# Minibinder design against a putative peptidoglycan binding protein

The target is a putative peptidoglycan binding protein from Kitasatospora.

Target sequence: MSRVFRVIAATALAVSGLWIGTAQASAASLPTCTKQDFFFYKPVADNGSDSCIMGYGNQGDGVVALQRALAQCNNIFIGVDGIYGSETKSAVVQIQRAAGITQDGVYGPNTRSHMHFLYIGGSTPYCI

Starting binder: QTLEEIMEELLRLMKEAQPEVDFDALRGMEPRDFIHEVGKHLKKLSPSDLSQGILDVFDKYIKRYVKDLNQ

Predicted starting complex, target first:
């Protein structure tokens, strides 16, 4: 099954403001992916949102979900150790390069939209 | 039954279960995006005959979506 390229107009929202710590506001506006979703074995934040990020140095169940999705549904076979290290960063770059998006090795909503995840909520599993 | 018809059935049931959510805003989404967006709302459902019906129609939507991809 070939991936259908969609031109995604990713609008980067830059939130500019003048308060102590404003230099981090736009980059830290999304929470860290800390859990895995049970319908689609995918990374989610504590509140269940799939609008979350992970990068080099992150650890935990969100990273496990990403690593499993890469291997199970995205044909990038890396170890599932729950540690966002060099192998996980390189795998995310491979997704980003194939999708023609920024290759920063950071998992986020734009990278997620170009990945497939295992649906396990029904009688037959599918990569969606 | 077409994918669009299954979508409309699903939206009707979800509006019944969660009337405060604007599910009409989900119309026009690509089917894959619709699947993932609906999934976010399903995690909030309490067990009931209605919620089971919603899960059954959701599974039907996914099966039909996959079937259409193979044609």
């Amino acid at each position: 099954m070939s991936r259908v390229f969609r031109v995604i107009a990713a609008t980067a929202l830059a939130v500019s403001g003048l308060w102590i710590g404003t230099a981090q506001a736009s980059a830290a506006s999304l929470p860290t992916c800390t859990k895995q979703d049970f319908f689609f074995y995918k990374p989610v934040a504590d509140n269940g949102s799939d609008s979350c990020i992970m990068g080099y140095g992150n650890q935990g169940d969100g990273v496990v979900a990403l690593q499993r999705a890469l291997a199970q549904c995205n044909n990038i076979f890396i170890g599932v150790d729950g540690i966002y290290g060099s192998e996980t960063k390189s795998a995310v770059v491979q997704i980003q390069r194939a999708a023609g998006i920024t290759q920063d090795g950071v998992y986020g909503p734009n990278t997620r939209s170009h990945m497939h995840f295992l649906y396990i909520g029904g009688s037959t599993p599918y990569c969606i | 039954q077409t994918l669009e018809e299954i979508m409309e059935e699903l939206l009707r049931l979800m509006k019944e279960a969660q009337p405060e959510v604007d599910f009409d805003a989900l119309r026009g989404m690509e089917p894959r995006d619709f699947i993932h967006e609906v999934g976010k709302h399903l995690k909030k459902l309490s067990p009931s005959d209605l919620s089971q019906g919603i899960l059954d129609v959701f599974d039907k939507y996914i099966k039909r979506y996959v079937k259409d991809l193979n044609q």

Every structure and outcome here is a computed prediction, not a measurement.

## The far end of binder helix 3

Trial 1. The starting binder is the reference, meaning the best design so far. Its Tyr65 rests against target Ile128. Is any binding penalty predicted for Tyr65 to Met?

Result: Yes, a large one. The variant cannot be placed reliably on the target, so its contacts are unknown. A flexible chain may be a poor substitute for a broad, rigid ring.

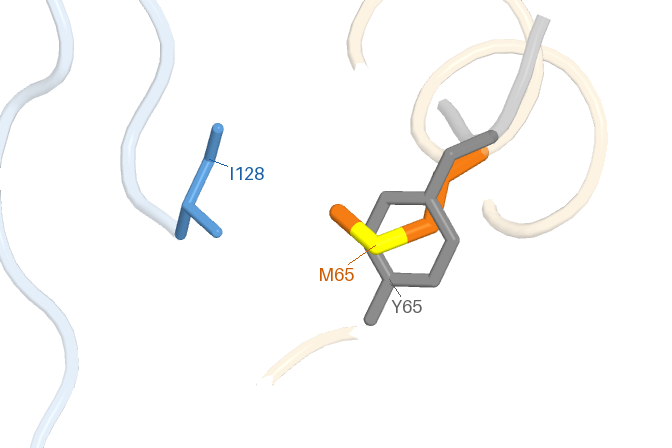
Tyr65 to Met beside target Ile128, with the old side chain in gray, the new one in orange and the target in blue. Only one of the repeated predictions is pictured each time, with dashes for its possible hydrogen bonds; the description keeps to bonds found in a majority of the models.

Trial 2. Does Tyr65 to Leu, at the same contact with target Ile128, push predicted affinity up or down?

Result: Far down, again with no dependable bound structure. Leucine and methionine are both hydrophobic, which suggests that this position needs something more, perhaps tyrosine's shape or its hydroxyl.

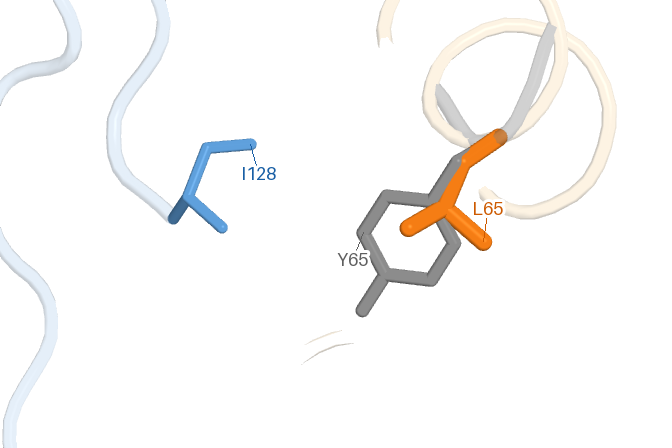
Tyr65 to Leu near target Ile128, with the variant laid onto the earlier design's pose.

Trial 3. Binder Leu69 and Asn70 have no lasting contact with the target. How do Leu69 to Ile and Asn70 to Trp together change predicted affinity?

Result: They probably lower it greatly, and the binder's placement becomes uncertain. The original contacts do not explain the loss, and neither mutation can be blamed alone.

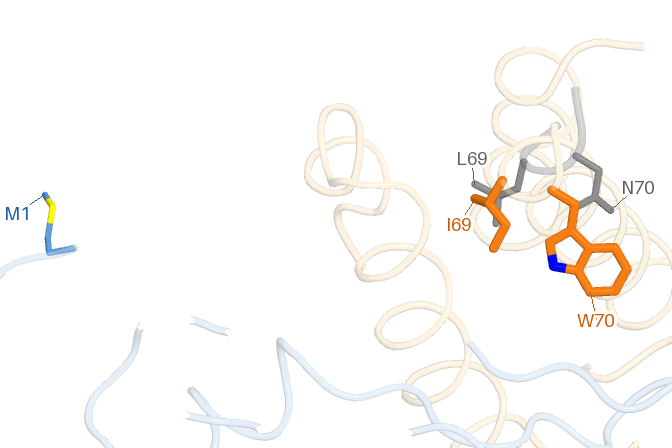
Leu69 to Ile and Asn70 to Trp, shown with target Met1.

## Contacts around target Ile128

Trial 4. Binder Arg32, in helix 2, hydrogen bonds to the backbone of target Met115 and lies against target Ile128. Is a binding penalty expected from Arg32 to Gln?

Result: Yes, a heavy one, with no reliable model of the complex. Glutamine can donate hydrogen bonds, but it is shorter and uncharged, and may not reach the same backbone.

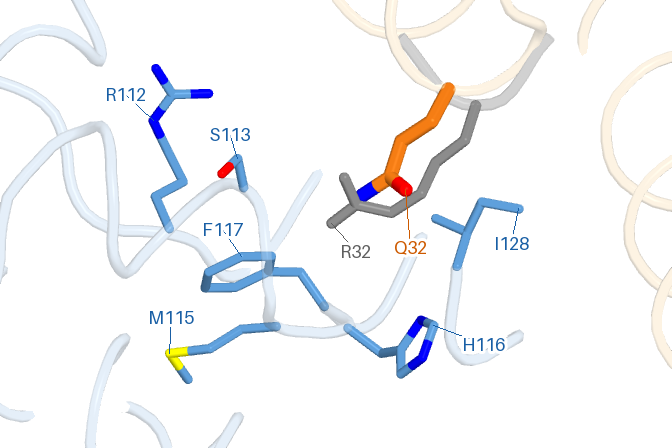
Arg32 to Gln among target Arg112, Ser113, Met115, His116, Phe117 and Ile128.

Trial 5. Binder His36 touches target Phe40 and Phe117, and hydrogen bonds to target Lys42 and the Ile128 backbone. Binder Ile62 meets target Tyr119 and Tyr126. Do His36 to Arg and Ile62 to Phe move predicted affinity up or down?

Result: Sharply down, and no clear binding arrangement emerges. Both replacements are larger and could crowd the interface, but their effects cannot be separated.

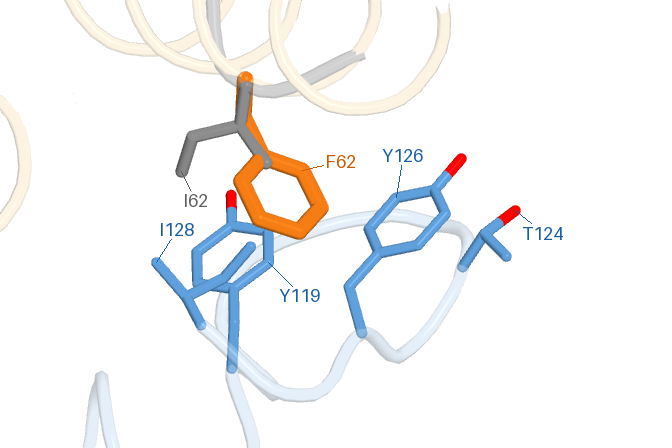
Ile62 to Phe near target Tyr119, Thr124, Tyr126 and Ile128, with the variant laid onto the earlier design's pose.

Trial 6. How does His36 to Asn alone, replacing the ring that meets target Phe40 and Phe117, change computed affinity?

Result: It probably lowers it a great deal, and the new contacts cannot be assigned. Asparagine can mimic some of histidine's hydrogen bonding, so the missing ring may be what matters beside these aromatic residues.

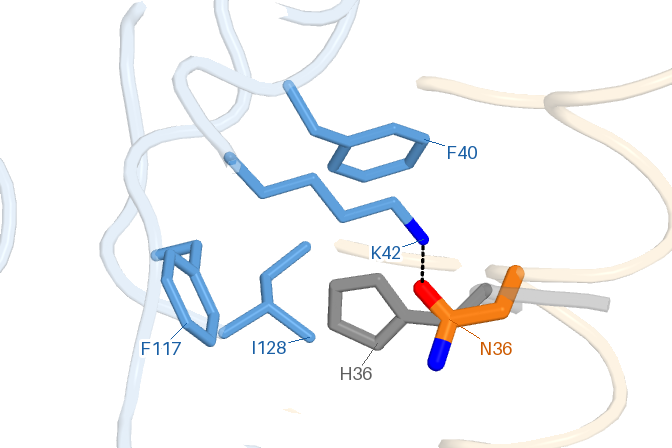
His36 to Asn with target Phe40, Lys42, Phe117 and Ile128.

## The hydrophobic faces of binder helices 2 and 3

Trial 7. Binder Phe58, in helix 3, sits against target Phe40. Is there any predicted binding penalty from Phe58 to Tyr?

Result: None; it is a large bonus, and this variant becomes the reference. Tyr58 meets target Phe39 instead, while binder Lys63 loses its hydrogen bond to target Ser123. The added hydroxyl has no evident bonding partner on the target, so the gain may come from a better seating of the ring.

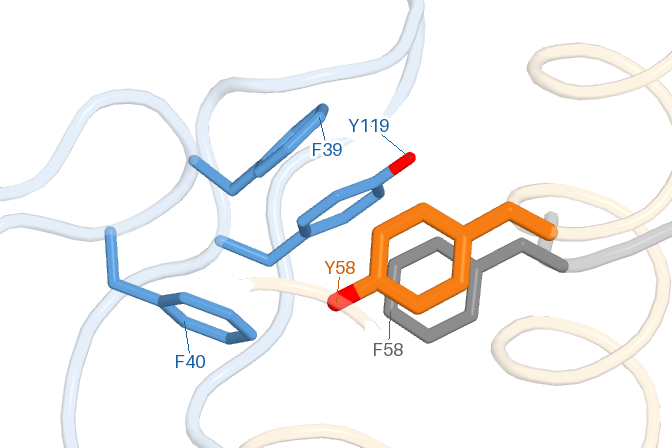
Phe58 to Tyr with target Phe39, Phe40 and Tyr119.

Trial 8. Binder Ile35, in helix 2, contacts target Phe40 and Ile128. Which way does Ile35 to Val push predicted affinity?

Result: Neither direction, it seems, so the reference keeps Ile35. Valine reaches the same partners, suggesting that isoleucine's extra carbon contributes little.

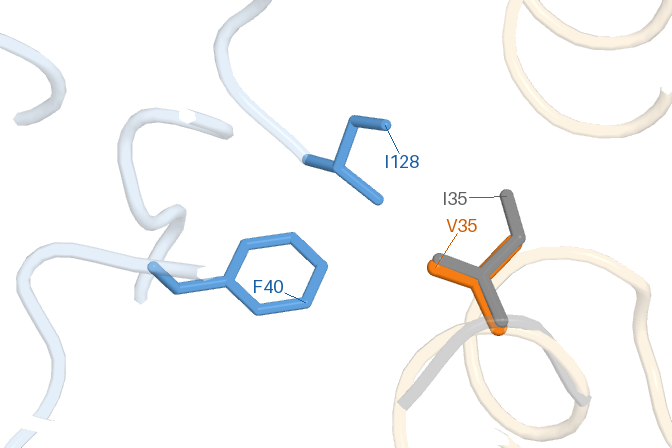
Ile35 to Val beside target Phe40 and Ile128.

Trial 9. In the reference, binder Ile62 nestles against target Tyr119, Tyr126 and Ile128. How does Ile62 to Leu change modelled affinity?

Result: It probably lowers it steeply. Leucine retains only target Tyr119, and binder Asp59 loses its hydrogen bond to that tyrosine. Since leucine and isoleucine are the same size, the position of the branch seems to decide the fit.

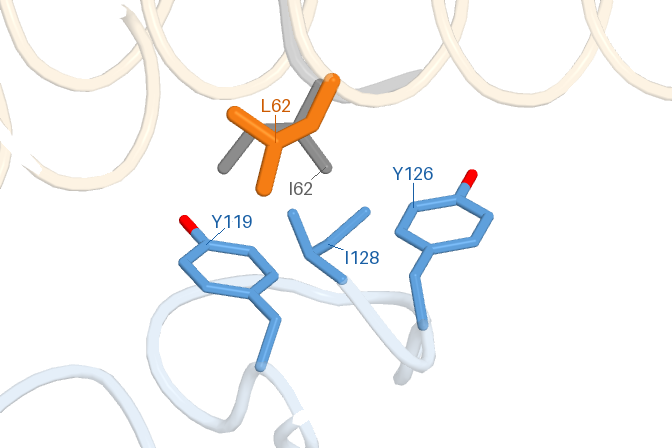
Ile62 to Leu with target Tyr119, Tyr126 and Ile128.

## The end of binder helix 2 and the following loop

Trial 10. Binder Lys40 forms a salt bridge with target Asp50, and binder Lys43 now leans on target Phe38. Do Lys40 to His and Lys43 to Glu carry a predicted binding penalty?

Result: No, they bring a bonus, and both enter the reference. His40 touches target Gly48 and hydrogen bonds to its backbone. Glu43 stays on target Phe38 and forms a salt bridge with target Lys35, although the like charge of target Asp37 is close. Binder His36 also gains packing against target Lys42. The new polar pairings may suit these target loops better, but neither mutation can be credited alone.

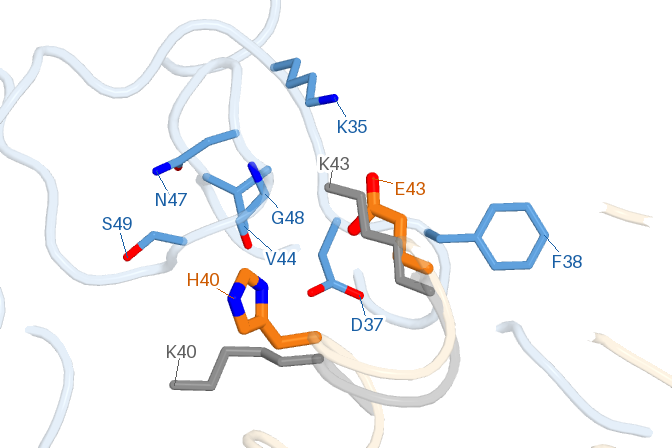
Lys40 to His and Lys43 to Glu, with target residues including Lys35, Asp37, Phe38 and Gly48.

Trial 11. Binder Leu50, in the loop, only grazes target Phe38. Would you expect Leu50 to Phe to move affinity up or down?

Result: Down, in the prediction. Phe50 finds no stable contact with the target, and losing so faint a touch does not readily explain the drop.

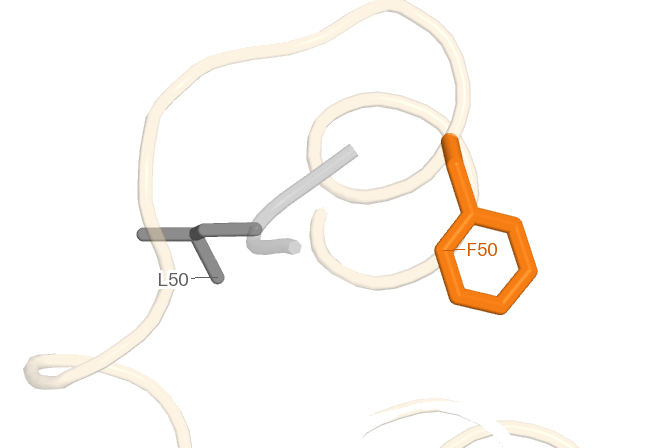
Leu50 to Phe, with the old binder laid onto the new pose and no target residue close enough to draw.

Trial 12. How does Leu50 to Ala, trimming the side chain that brushes target Phe38, change predicted affinity?

Result: It probably leaves it unchanged, and Leu50 stays. Alanine also lacks a steady target contact, so that touch appears dispensable. Phenylalanine's cost may instead reflect how its bulk affects the loop.

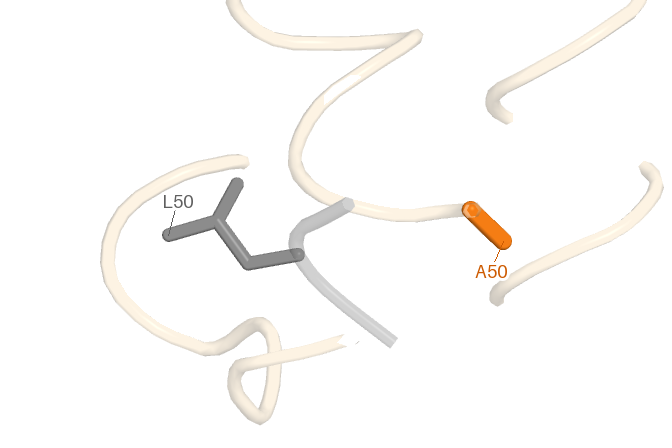
Leu50 to Ala, with the old binder superimposed on the new pose and no target residue in range.

## Polar and packing contacts along the helices

Trial 13. Binder Arg32 now hydrogen bonds to the backbones of target Met115 and Ile128, while also lying against the latter. Is any binding penalty computed for Arg32 to Val?

Result: Yes, a penalty. Valine still touches target Ile128, but its side chain cannot form hydrogen bonds. Together with the glutamine trial, this suggests that arginine's long reach and charged tip suit the exposed target backbone.

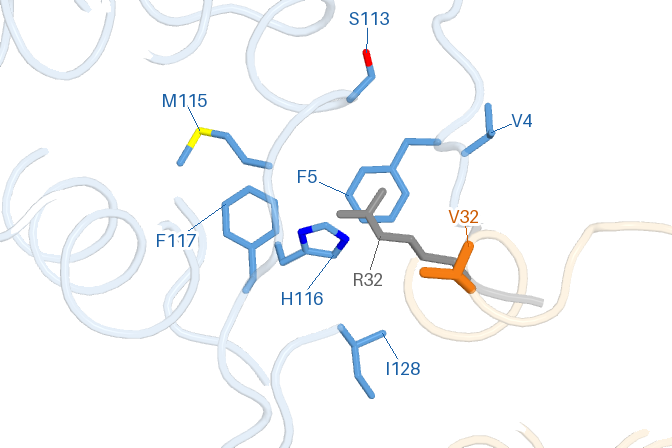
Arg32 to Val, with target residues including Met115, His116, Phe117 and Ile128.

Trial 14. Binder His40 bonds to the backbone of target Gly48, while binder Glu43 pairs with target Lys35 and touches target Phe38. Do His40 to Gln and Glu43 to Leu send predicted affinity up or down?

Result: Down. Gln40 stays against target Gly48 but hydrogen bonds to target Asp37, and Leu43 lies on target Phe38 and Phe39. These contacts apparently fail to repay the lost salt bridge and backbone bond, though each mutation's share is unknown.

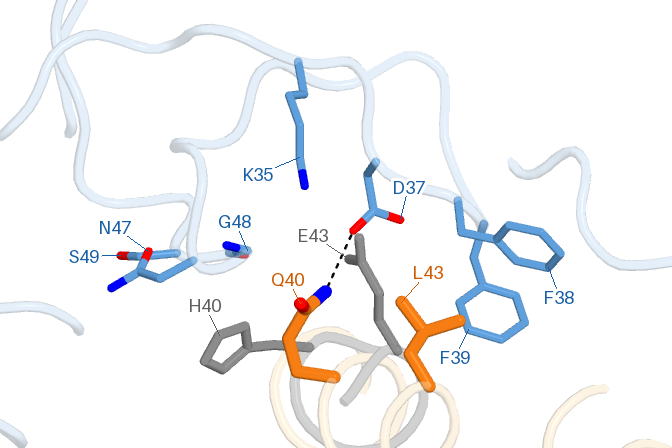
His40 to Gln and Glu43 to Leu, with target residues including Lys35, Asp37, Phe38, Phe39 and Gly48.

Trial 15. Binder Asp59, in helix 3, hydrogen bonds to target Tyr119. What does Asp59 to Glu do to expected affinity?

Result: Probably nothing much, so Asp59 is retained. The longer glutamate rests on target Tyr119 and bonds to the backbone of target Ser123, in what looks like an even trade.

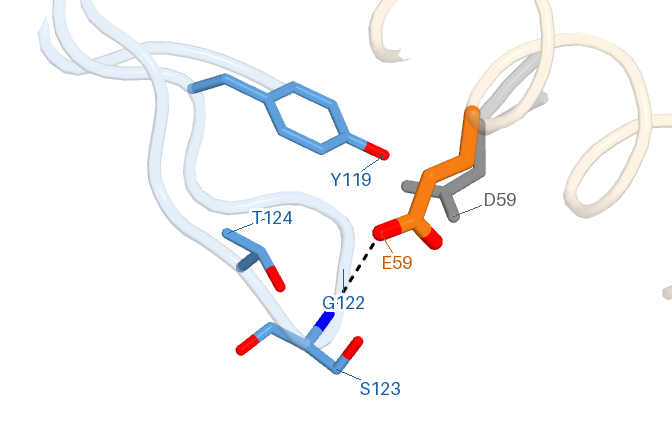
Asp59 to Glu with target Tyr119, Gly122, Ser123 and Thr124.

Trial 16. Binder His36 is in contact with target Phe40, Lys42 and Phe117, with hydrogen bonds to target Lys42 and the Ile128 backbone. Is a binding penalty predicted for His36 to Phe?

Result: None; it is a bonus, and Phe36 joins the reference. The new ring presses against target Phe40, Lys42 and Ile128, and binder Asp59 gains packing on target Tyr119. Histidine's hydrogen bonds are gone, so covering this largely nonpolar patch with a hydrophobic ring seems to be worth more.

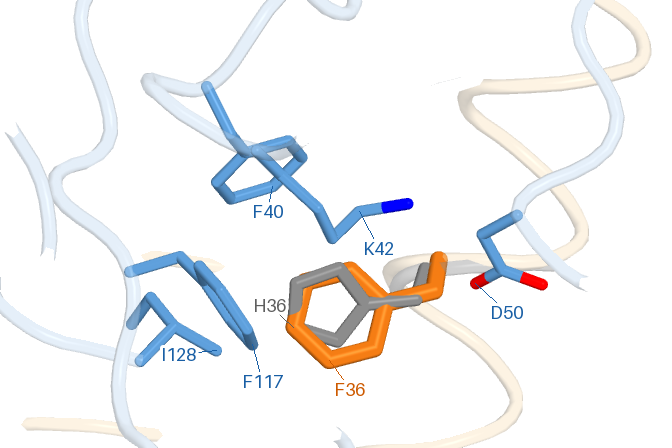
His36 to Phe with target Phe40, Lys42, Asp50, Phe117 and Ile128.

Trial 17. Binder Ile35 and Phe36 both touch target Phe40 and Ile128, and Phe36 also meets target Lys42. In which direction do Ile35 to Leu and Phe36 to Asp push modelled affinity?

Result: Far down. Leu35 keeps only target Phe40. Asp36 forms a salt bridge with target Lys42 but sits near the negative target Asp50. Binder Arg32 loses its bond to the target Met115 backbone, while binder Val66 gains contact with target Ile128. Lost packing and charge repulsion plausibly outweigh the new contacts, but the trial isolates neither mutation.

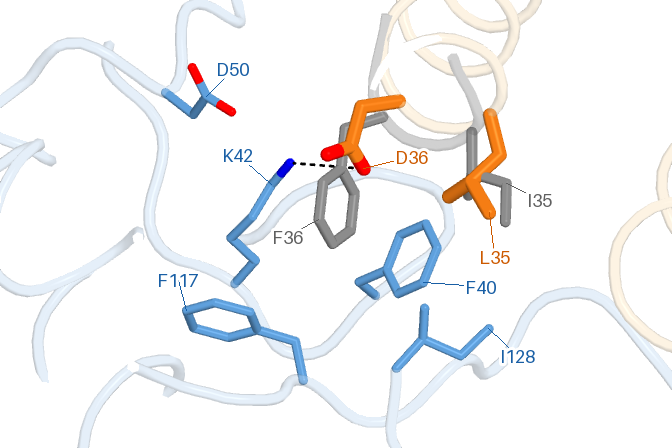
Ile35 to Leu and Phe36 to Asp with target Phe40, Lys42, Asp50, Phe117 and Ile128.

Trial 18. Binder Leu55, in helix 3, rests on target Phe39. How does Leu55 to Tyr change predicted affinity?

Result: It probably leaves it about the same, and the reference keeps Leu55. Tyrosine meets the same target residue, suggesting room for a ring but no reward for one.

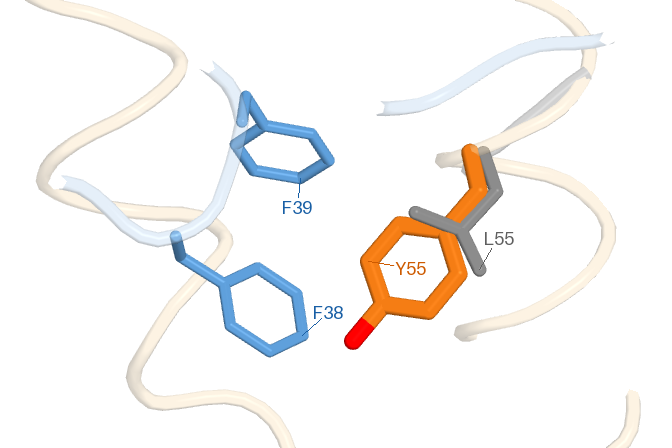
Leu55 to Tyr beside target Phe38 and Phe39.

## The whole interface

The best design carries Phe58 to Tyr, Lys40 to His, Lys43 to Glu and His36 to Phe. It is predicted to bind far better than the starting binder, and its interface is modelled with confidence.

Final binder: QTLEEIMEELLRLMKEAQPEVDFDALRGMEPRDFIFEVGHHLEKLSPSDLSQGILDVYDKYIKRYVKDLNQ

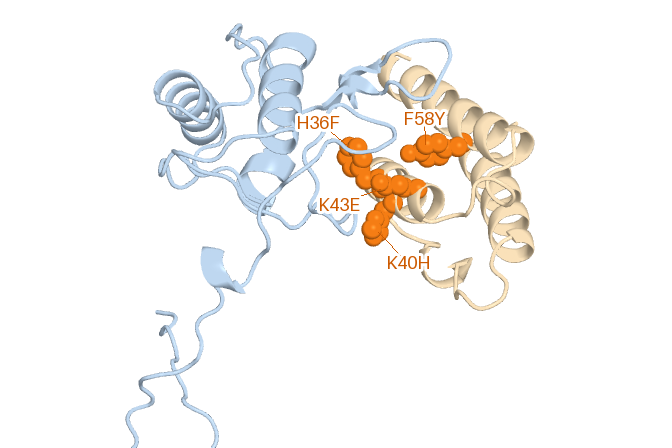
The final complex, with the target in pale blue, the binder in pale orange and the side chains that differ from the start as orange spheres.

The predictions favor a binder that covers the target's Phe39, Phe40, Tyr119, Tyr126 and Ile128 with well-fitted nonpolar and aromatic side chains. On the binder, that means phenylalanine at 36, tyrosine at 58 and 65, and isoleucine at 62. There is more latitude at 35 (isoleucine or valine) and 55 (leucine or tyrosine). Binder Leu42, Lys63 and Val66 add packing, although no trial varies them.

Around this patch, the favored polar contacts are binder Arg32 with the backbone of target Met115 and Ile128, and aspartate or glutamate at binder position 59 beside target Tyr119. Binder His40 and Glu43 are favored as a pair, facing target Gly48 and Lys35 respectively.

The predictions argue against shortening binder Arg32, removing the ring at 36 or 65, moving the branch at 62, or placing phenylalanine at loop position 50. They also disfavor Ile69 combined with Trp70, for reasons the contacts do not reveal. Above all, they suggest keeping the close fit against target Phe40 and Ile128, even where giving it up would offer another polar bond.